# Reworking a small helical binder against a *Streptomyces* glycosyltransferase 2-like domain

The site on this target poses a mixed chemical problem. Part of it is the open edge of a β-strand, whose backbone groups want hydrogen-bonding partners. Beside that lies a helix surface of small and greasy side chains, interrupted by arginine. Further along, leucine and proline sit close to another arginine. A binder has to pair with the strand, cover the greasy surface and answer the positive charge, all with one small fold.

The target is a glycosyltransferase 2-like domain-containing protein from *Streptomyces*; the sequence used may be one domain of it. Every structure and every outcome below was computed, and nothing was measured in a laboratory.

Target sequence: MSVVIPTHPPRASKLRRALASVCAQTLQPVAILVENDIDRTGSAATRNRALAHVTTEWVAFLDSDDQLLPHHLERLTMEALKTGADVVYPLPRVIGPDGRIVPRHHDWGGGPEFDPDYLRTNSHIPVNSLVRTELAVQVGGFVFHRDTTGAVNDDHGFYLRLLEAGAHFAHIHEETFLWHHHGYGSPGRDGNTSGQPSRW

Starting 80-residue minibinder: MKREFKQGDQTLIIEDGEPYLIGKPIIIENVSPEIMKKLFKLLYGDKVEEYLKENKSLYTPEELEAAKKKAEELEKELEK

Modelled complex:
Amino acid sequence: MSVVIPTHPPRASKLRRALASVCAQTLQPVAILVENDIDRTGSAATRNRALAHVTTEWVAFLDSDDQLLPHHLERLTMEALKTGADVVYPLPRVIGPDGRIVPRHHDWGGGPEFDPDYLRTNSHIPVNSLVRTELAVQVGGFVFHRDTTGAVNDDHGFYLRLLEAGAHFAHIHEETFLWHHHGYGSPGRDGNTSGQPSRW
Amino acid sequence: MKREFKQGDQTLIIEDGEPYLIGKPIIIENVSPEIMKKLFKLLYGDKVEEYLKENKSLYTPEELEAAKKKAEELEKELEK
């Protein structure tokens, strides 16, 4: 698989820990693609530019302000092979603003099994997933979306289009990555629920 | 201190411990233990202890041991 890491100029220090977490994986990727949004086109466009360079069967997305736990790529890959799924997603381990682990909200990964009806009504699948590359490309990758709270949420639309295309989803109900969350709406990203006009 | 990781026409720069990109995206293909060692060394130098210390409170004991084992493997890959 290839690991895609979208970033933009304010996140350089966070990129260090994201890259280090890829180096520490028990299963190595065959490629790492880091896309820097110098022109400030937004997270969706940045992920899509990186996706266009992926040549492997599988792509794993990693936001530059997050970290993978050591077995993330191995667990997701093994689940994809075991189940024949086209999309495999895990749970986050959520880190609050004080650097402490905080309780996971149900909208952060959902219940023990994939529920397509829940996906249709609730954004709960983290972008830190493993996806079959040809399907990610077929559905047009990520498209800019601002949800009803004002937050940028282009990952929900991506998963909805994958579902509509007939993709098989599998869930690993295990924490496999660290989400550095600064409150509701992911304040580590521009354009959260604060009403700011950022496309990140 | 400024360090560089070059892959084809792309350069990842670490300046004062902070990574940033010059120019086009970084595309690291045909990843190997040697490439991963060079990248890890760019990010943390020879300080496996610093990497482990930063993650100690966030990882389970099992996860920390897996990260430690992998970091030690990368250090030993080019020992000669």

In the starting model, the binder's Ile26, Ile28 and Asn30 paired backbone to backbone with the target's Val34, Ile32 and Val30. Binder helix 1 laid Met36, Leu39, Phe40 and Leu43 over the target helix around Arg16, Ala20 and Cys23. Binder Tyr59 covered Leu69, Pro70 and Leu178, while Glu63 formed a salt bridge with Arg93.

Each step below changed the baseline, meaning the best design so far, and was compared with it.

## Step 1: I26F/A71L

This pair put larger hydrophobic side chains on strand 4 and helix 3. It scored far above the starting design and became the baseline. Phe26 kept the backbone pairing with target Val34 and also packed against that valine's side chain. Ala71 had made no steady contact, whereas Leu71 reached Cys23 and Ala24. The added greasy contact probably helped, though the two mutations were not separated.

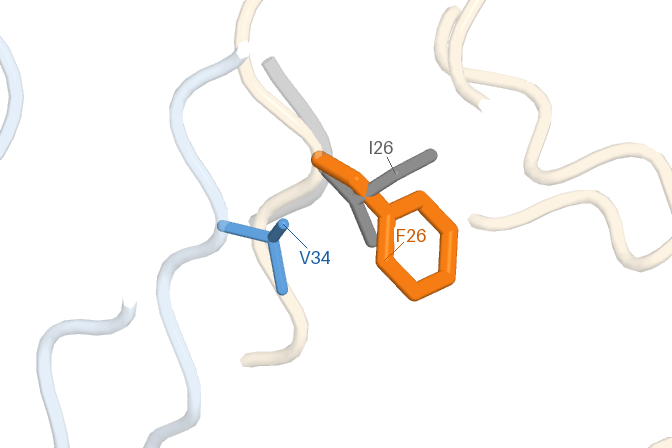
Close-up of I26F beside target Val34, with the old side chain in gray, the new one in orange and the target in blue. These views use one predicted model apiece and draw its polar contacts as dashes; the text follows the consensus of the predictions, so the two can differ.

## Step 2: L21V/P25A/V31I

Three mutations on the strand-pairing side of the binder scored above the baseline and replaced it. Val21 still packed on target Val34 and Asn36 and gained a backbone hydrogen bond to Asn36. Pro25 had rested on Glu35; Ala25 only grazed that stretch. Ile31 kept Val30, Ala31 and Ile32 covered and added Gln28. The larger isoleucine may have helped by covering more surface, but the gain belongs to the trio.

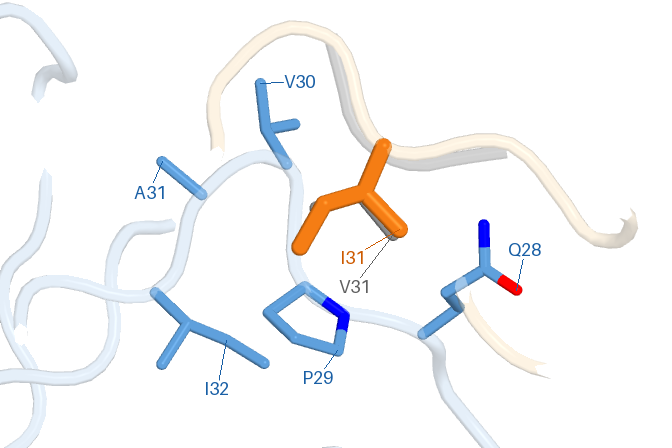
Close-up of V31I with target residues Gln28, Pro29, Val30, Ala31 and Ile32.

## Step 3: F40M/N55F/Y59Q

This set scored below the baseline, which stayed in place. Met40 held the same neighbors as Phe40, target Ala20 and Cys23. Phe55 gave up a hydrogen bond to Gln67 and packed on Ser21, Ala24, Leu68, Leu69 and Pro70 instead. Gln59 lost Leu69 and Leu178, kept Pro70, and gained hydrogen bonds to His71 and Arg93. One plausible reason for the drop is that polar glutamine covers this greasy patch less well than tyrosine.

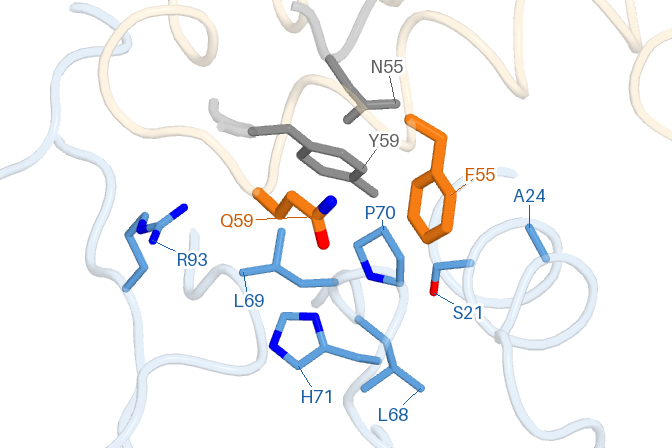
Close-up of Y59Q and N55F with target residues Ser21, Ala24, Leu68, Leu69, Pro70, His71 and Arg93.

## Step 4: K24A/F26H/E63D

Here two side chains were shortened and an aromatic one made more polar. The result scored below the baseline and was not kept. Ala24 retained the backbone pairing with target Asn36 but lost Lys24's packing on Ile38. His26 still paired with Val34. Asp63 kept the salt bridge with Arg93, yet no longer packed on Leu69 or His71. Aspartate's shorter side chain may explain that lost coverage, though its share of the drop is unknown.

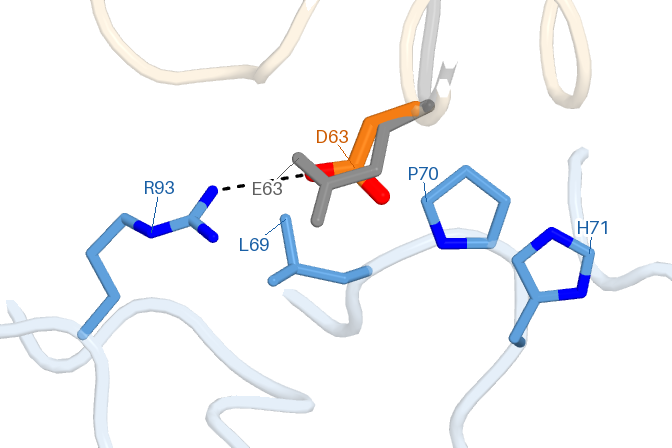
Close-up of E63D with target residues Leu69, Pro70, His71 and Arg93.

## Step 5: N30D/E63Y/L71Q

With these three mutations the design scored far below the baseline, so none was carried forward. Asp30 preserved the backbone pairing with target Val30. Tyr63 only brushed Arg93, where Glu63 had made a salt bridge and packed on Leu69, Pro70 and His71. Gln71 lost Leu71's hold on Cys23 and Ala24. Removing the negative charge opposite Arg93 is a likely part of the problem, alongside the lost greasy contact.

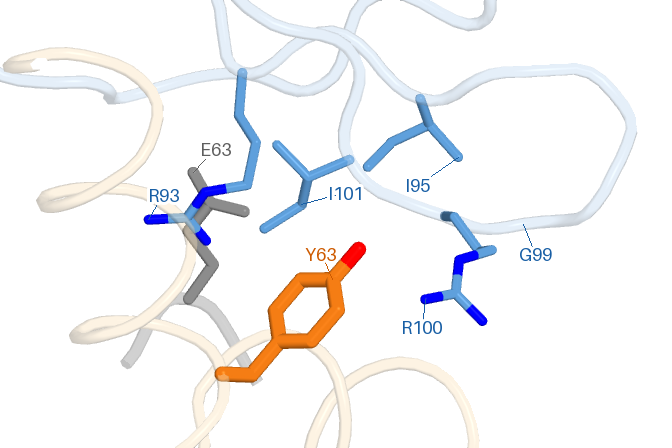
Close-up of E63Y, the old binder laid onto the new pose, with target residues Arg93, Ile95, Gly99, Arg100 and Ile101.

## Step 6: I27G/L39I/Y59D/T60S

This group scored far below the baseline and was dropped. Gly27 merely grazed target Ile32 and Leu33, where Ile27 had packed on Leu33 and His53. Ile39 kept Cys23 and added Leu19. Asp59 lost Leu69, Pro70 and Leu178, touching only Arg93 lightly, and Ser60 lost Thr60's faint touch on Arg93. The likeliest reason is the loss of hydrophobic side chains at 27 and 59, which cannot be weighed separately here.

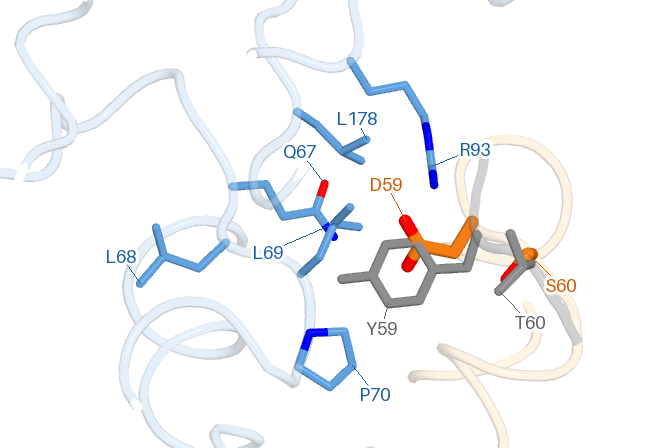
Close-up of Y59D and T60S with target residues Gln67, Leu68, Leu69, Pro70, Arg93 and Leu178.

## Step 7: Y20Q/A25I/N30Q/K70L

The four mutations together scored below the baseline, which was retained. Position 20 made no steady contact before or after. Ile25 gained packing on target Glu35 and His53, and Gln30 kept the backbone pairing with Val30. Leu70 stayed on Gln25 but exchanged Ala24 for Thr26. Elsewhere, binder Tyr51 lost Ala24 and Met36 lost Pro29. These small trades don't clearly explain the lower score.

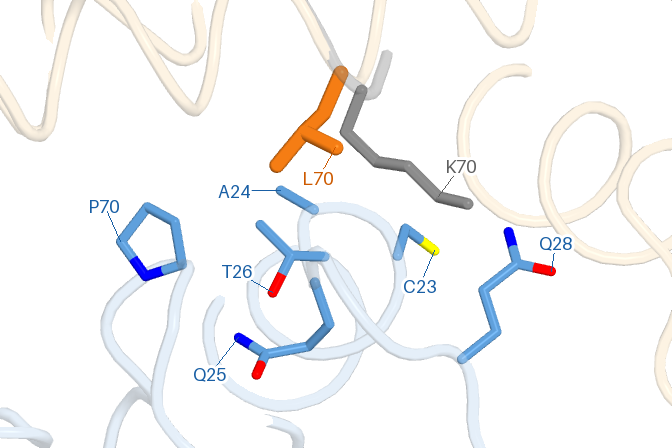
Close-up of K70L with target residues Cys23, Ala24, Gln25, Thr26, Gln28 and Pro70.

## Step 8: E29P/N30Q

This pair scored level with the baseline, so the baseline did not change. Pro29 still grazed target Val30 and Ala31 but no longer touched Thr55. Gln30 only skimmed Val30, and the backbone pairing there was gone. Glu29 had offered little contact to lose, which may be why proline was tolerated. The missing pairing at 30 carried no visible penalty in this combination.

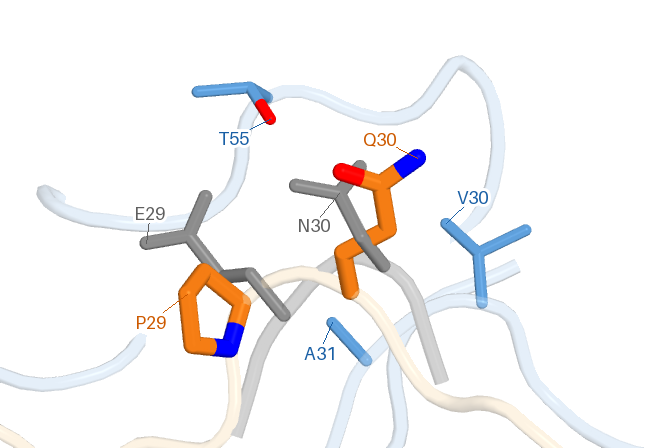
Close-up of E29P and N30Q with target residues Val30, Ala31 and Thr55.

## Step 9: I28L/Y51F/Y59L

These three hydrophobic replacements also came out about even with the baseline and were not adopted. Leu28 kept the backbone pairing with target Ile32. Phe51 packed on Ala20 and Ala24 just as Tyr51 had. Leu59 held Leu69 and Pro70 but let go of Leu178. Leucine is still greasy, which may be why it served about as well as tyrosine at 59.

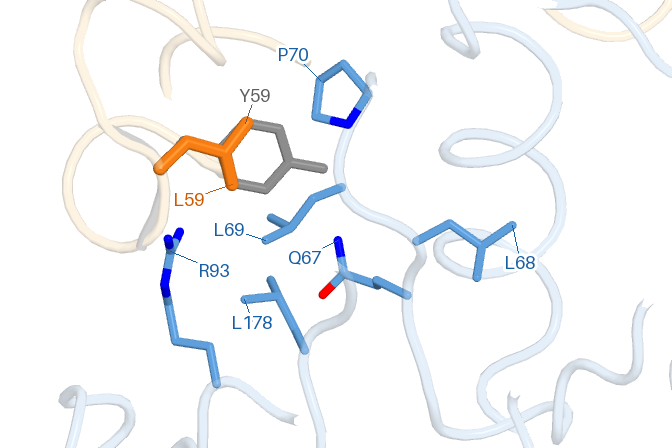
Close-up of Y59L with target residues Gln67, Leu68, Leu69, Pro70, Arg93 and Leu178.

## Step 10: E18S/N30F/L43S

This combination scored below the baseline and went no further. Ser18 grazed target Ala12 instead of Ser13 and Arg16, while Phe30 kept the pairing with Val30. Ser43 retained its backbone hydrogen bond to Arg16 and added one from its side chain to that arginine's backbone, but it lost Leu19 and Ala20. Small, polar serine probably could not replace leucine's greasy coverage.

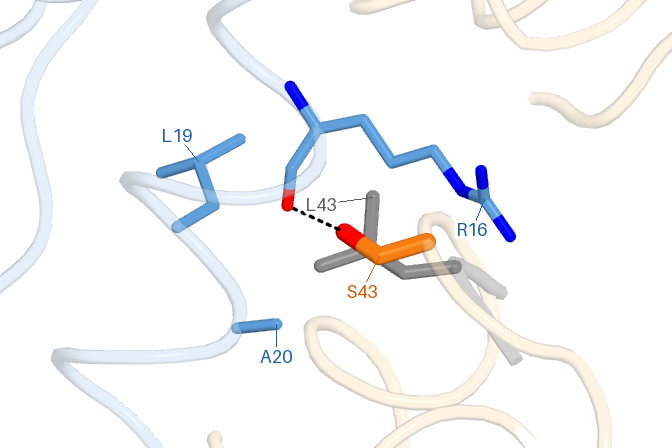
Close-up of L43S with target residues Arg16, Leu19 and Ala20.

## Step 11: I13V/P19V/Y20E/N55Q

This set scored above the baseline and became the new one. Position 13 made no steady contact with either residue. Val19 kept target Leu15 and Arg16 but lost Leu19, and Glu20 lightly touched Ala12. Gln55 preserved the hydrogen bond to Gln67. Elsewhere, binder Ala66 gained His71, while Glu50 lost its salt bridge with Arg16. The contacts don't account for the improvement, and no single mutation can claim it.

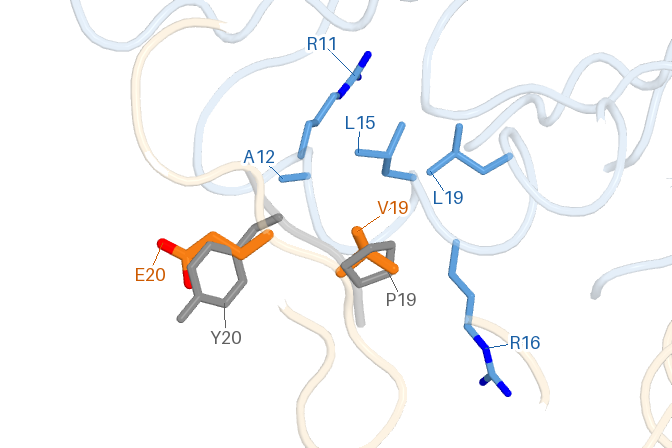
Close-up of P19V and Y20E with target residues Arg11, Ala12, Leu15, Arg16 and Leu19.

## Step 12: L43F/Q55R/E63N/K70R

Measured against the new baseline, these mutations scored far below it and were rejected. Phe43 kept target Leu19 and Ala20 and gained Cys23, but no longer packed on Arg16. Arg55 still hydrogen-bonded to Gln67, and Arg70 added a hydrogen bond to Gln28. Asn63 packed on Leu69 and Pro70 as before, yet its salt bridge with Arg93 was gone. Asparagine carries no charge, so that loss is a reasonable suspect.

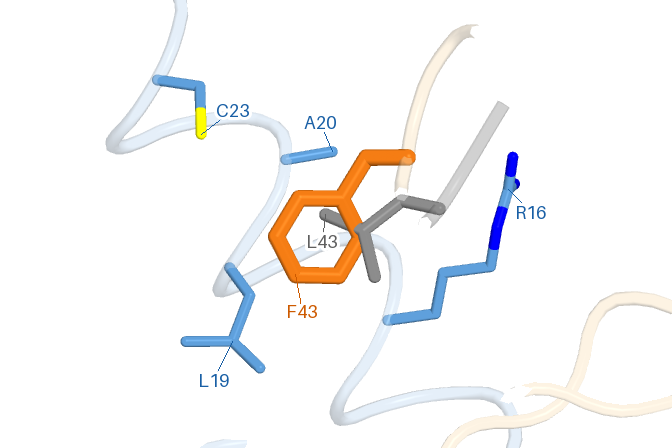
Close-up of L43F with target residues Arg16, Leu19, Ala20 and Cys23.

## Step 13: E18D/E50D/A66E/L71N

The design carrying these four mutations scored far below the baseline, which stood. Asp18 only grazed target Ala12 and Ser13, and Asp50 lost a faint touch on Arg16. Glu66 gave up Ala66's packing on His71. Asn71 left Cys23 and Ala24 and packed on Glu74. Replacing greasy leucine with polar asparagine probably contributed, but the other three mutations cloud the picture.

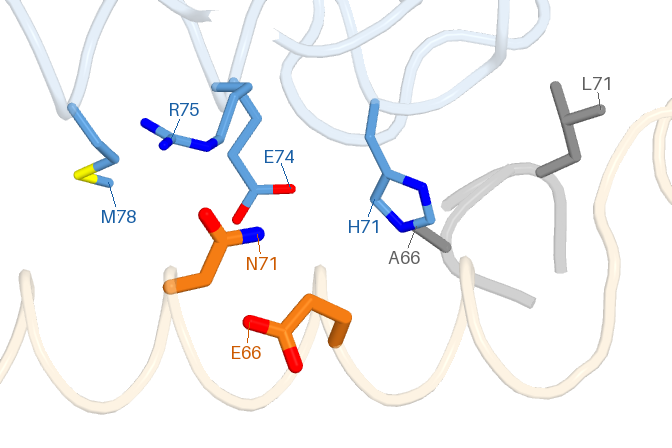
Close-up of L71N and A66E, the old binder laid onto the new pose, with target residues His71, Glu74, Arg75 and Met78.

## Step 14: K24N/N30I/L43Y/S57Y

This group, too, scored far below the baseline and was set aside. Asn24 kept the backbone pairing with target Asn36 but lost Ile38. Ile30 only skimmed Val30, its pairing gone. Tyr43 held Arg16 and Leu19 but lost Ala20 and the backbone hydrogen bond to Arg16. Tyr57 brushed Ile101, as Ser57 had. Tyrosine's bulk may fit poorly at 43, though the step does not isolate it.

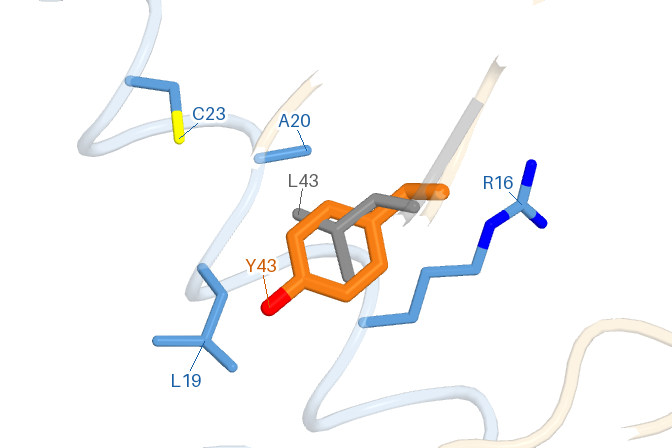
Close-up of L43Y with target residues Arg16, Leu19, Ala20 and Cys23.

## Step 15: Y51F/P61K

The pair scored about the same as the baseline, so nothing was carried forward. Phe51 packed on target Ala20 exactly as Tyr51 did, and position 61 made no steady contact with proline or lysine. Tyrosine's hydroxyl seems to add little here, since the aromatic ring alone kept the contact.

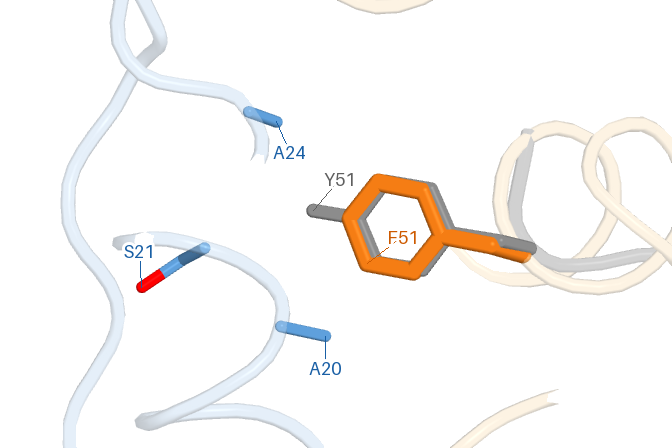
Close-up of Y51F with target residues Ala20, Ser21 and Ala24.

## Step 16: A25V/I27L/E29I/L71M

These four hydrophobic replacements scored below the baseline and were not kept. Val25 gained packing on target Leu33. Leu27 also held Leu33 but lost His53. Ile29 grazed Val30 and Ala31, and Met71 kept both Cys23 and Ala24. The lost His53 contact may matter, but the contacts offer no firm explanation.

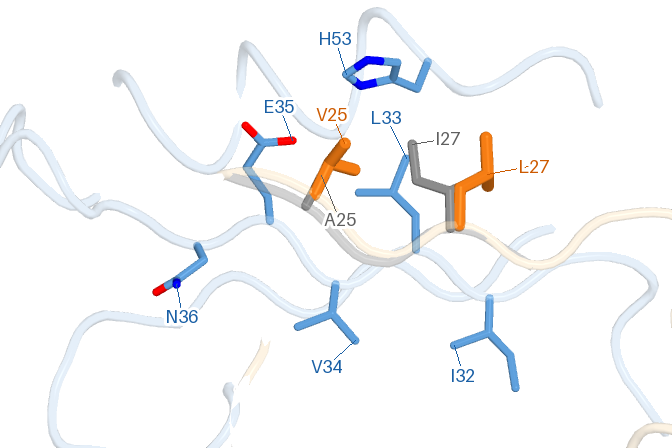
Close-up of I27L and A25V with target residues Ile32, Leu33, Val34, Glu35, Asn36 and His53.

## The final design

The best design overall was the one from step 11. It combined I13V/P19V/Y20E/L21V/P25A/I26F/V31I/N55Q/A71L and scored far above the start, with a confidently predicted interface.

Final sequence: MKREFKQGDQTLVIEDGEVEVIGKAFIIENISPEIMKKLFKLLYGDKVEEYLKEQKSLYTPEELEAAKKKLEELEKELEK

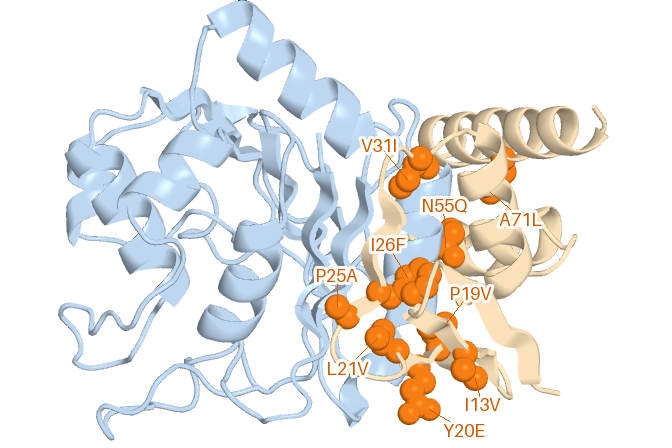
The whole final complex, with the target in pale blue, the binder in pale orange and the side chains that differ from the start as orange spheres.

## What this target wants from a binder

The predictions favor a strand that pairs with the target's 30–36 edge, with hydrophobic side chains alongside. Ile27, over Leu33 and His53, belongs to every leading design; glycine and leucine there both came with lower scores. Phe26 and Ile31 arrived in improving sets. Position 30 is less clear, because losing its pairing cost nothing visible in one step.

Against the target helix, leucine is the best-supported choice at 43: serine, phenylalanine and tyrosine all appeared in weaker designs. Position 71 seems to want a greasy side chain that reaches Cys23 and Ala24, and glutamine and asparagine there accompanied large drops. At 51, an aromatic ring appears to be enough.

Near Arg93, the predictions favor glutamate at 63, which is both charged and long enough to cover Leu69 and Pro70. Aspartate, tyrosine and asparagine all sat in lower-scoring sets. Position 59 should stay hydrophobic, as tyrosine or possibly leucine, and at 55 glutamine keeps the hydrogen bond to Gln67.

What to avoid, then, is polar replacement on the greasy patches and loss of the negative charge facing Arg93. Most of these mutations were tested in groups, so each lesson is a lead to test singly, and whether any of these designs really binds remains unknown.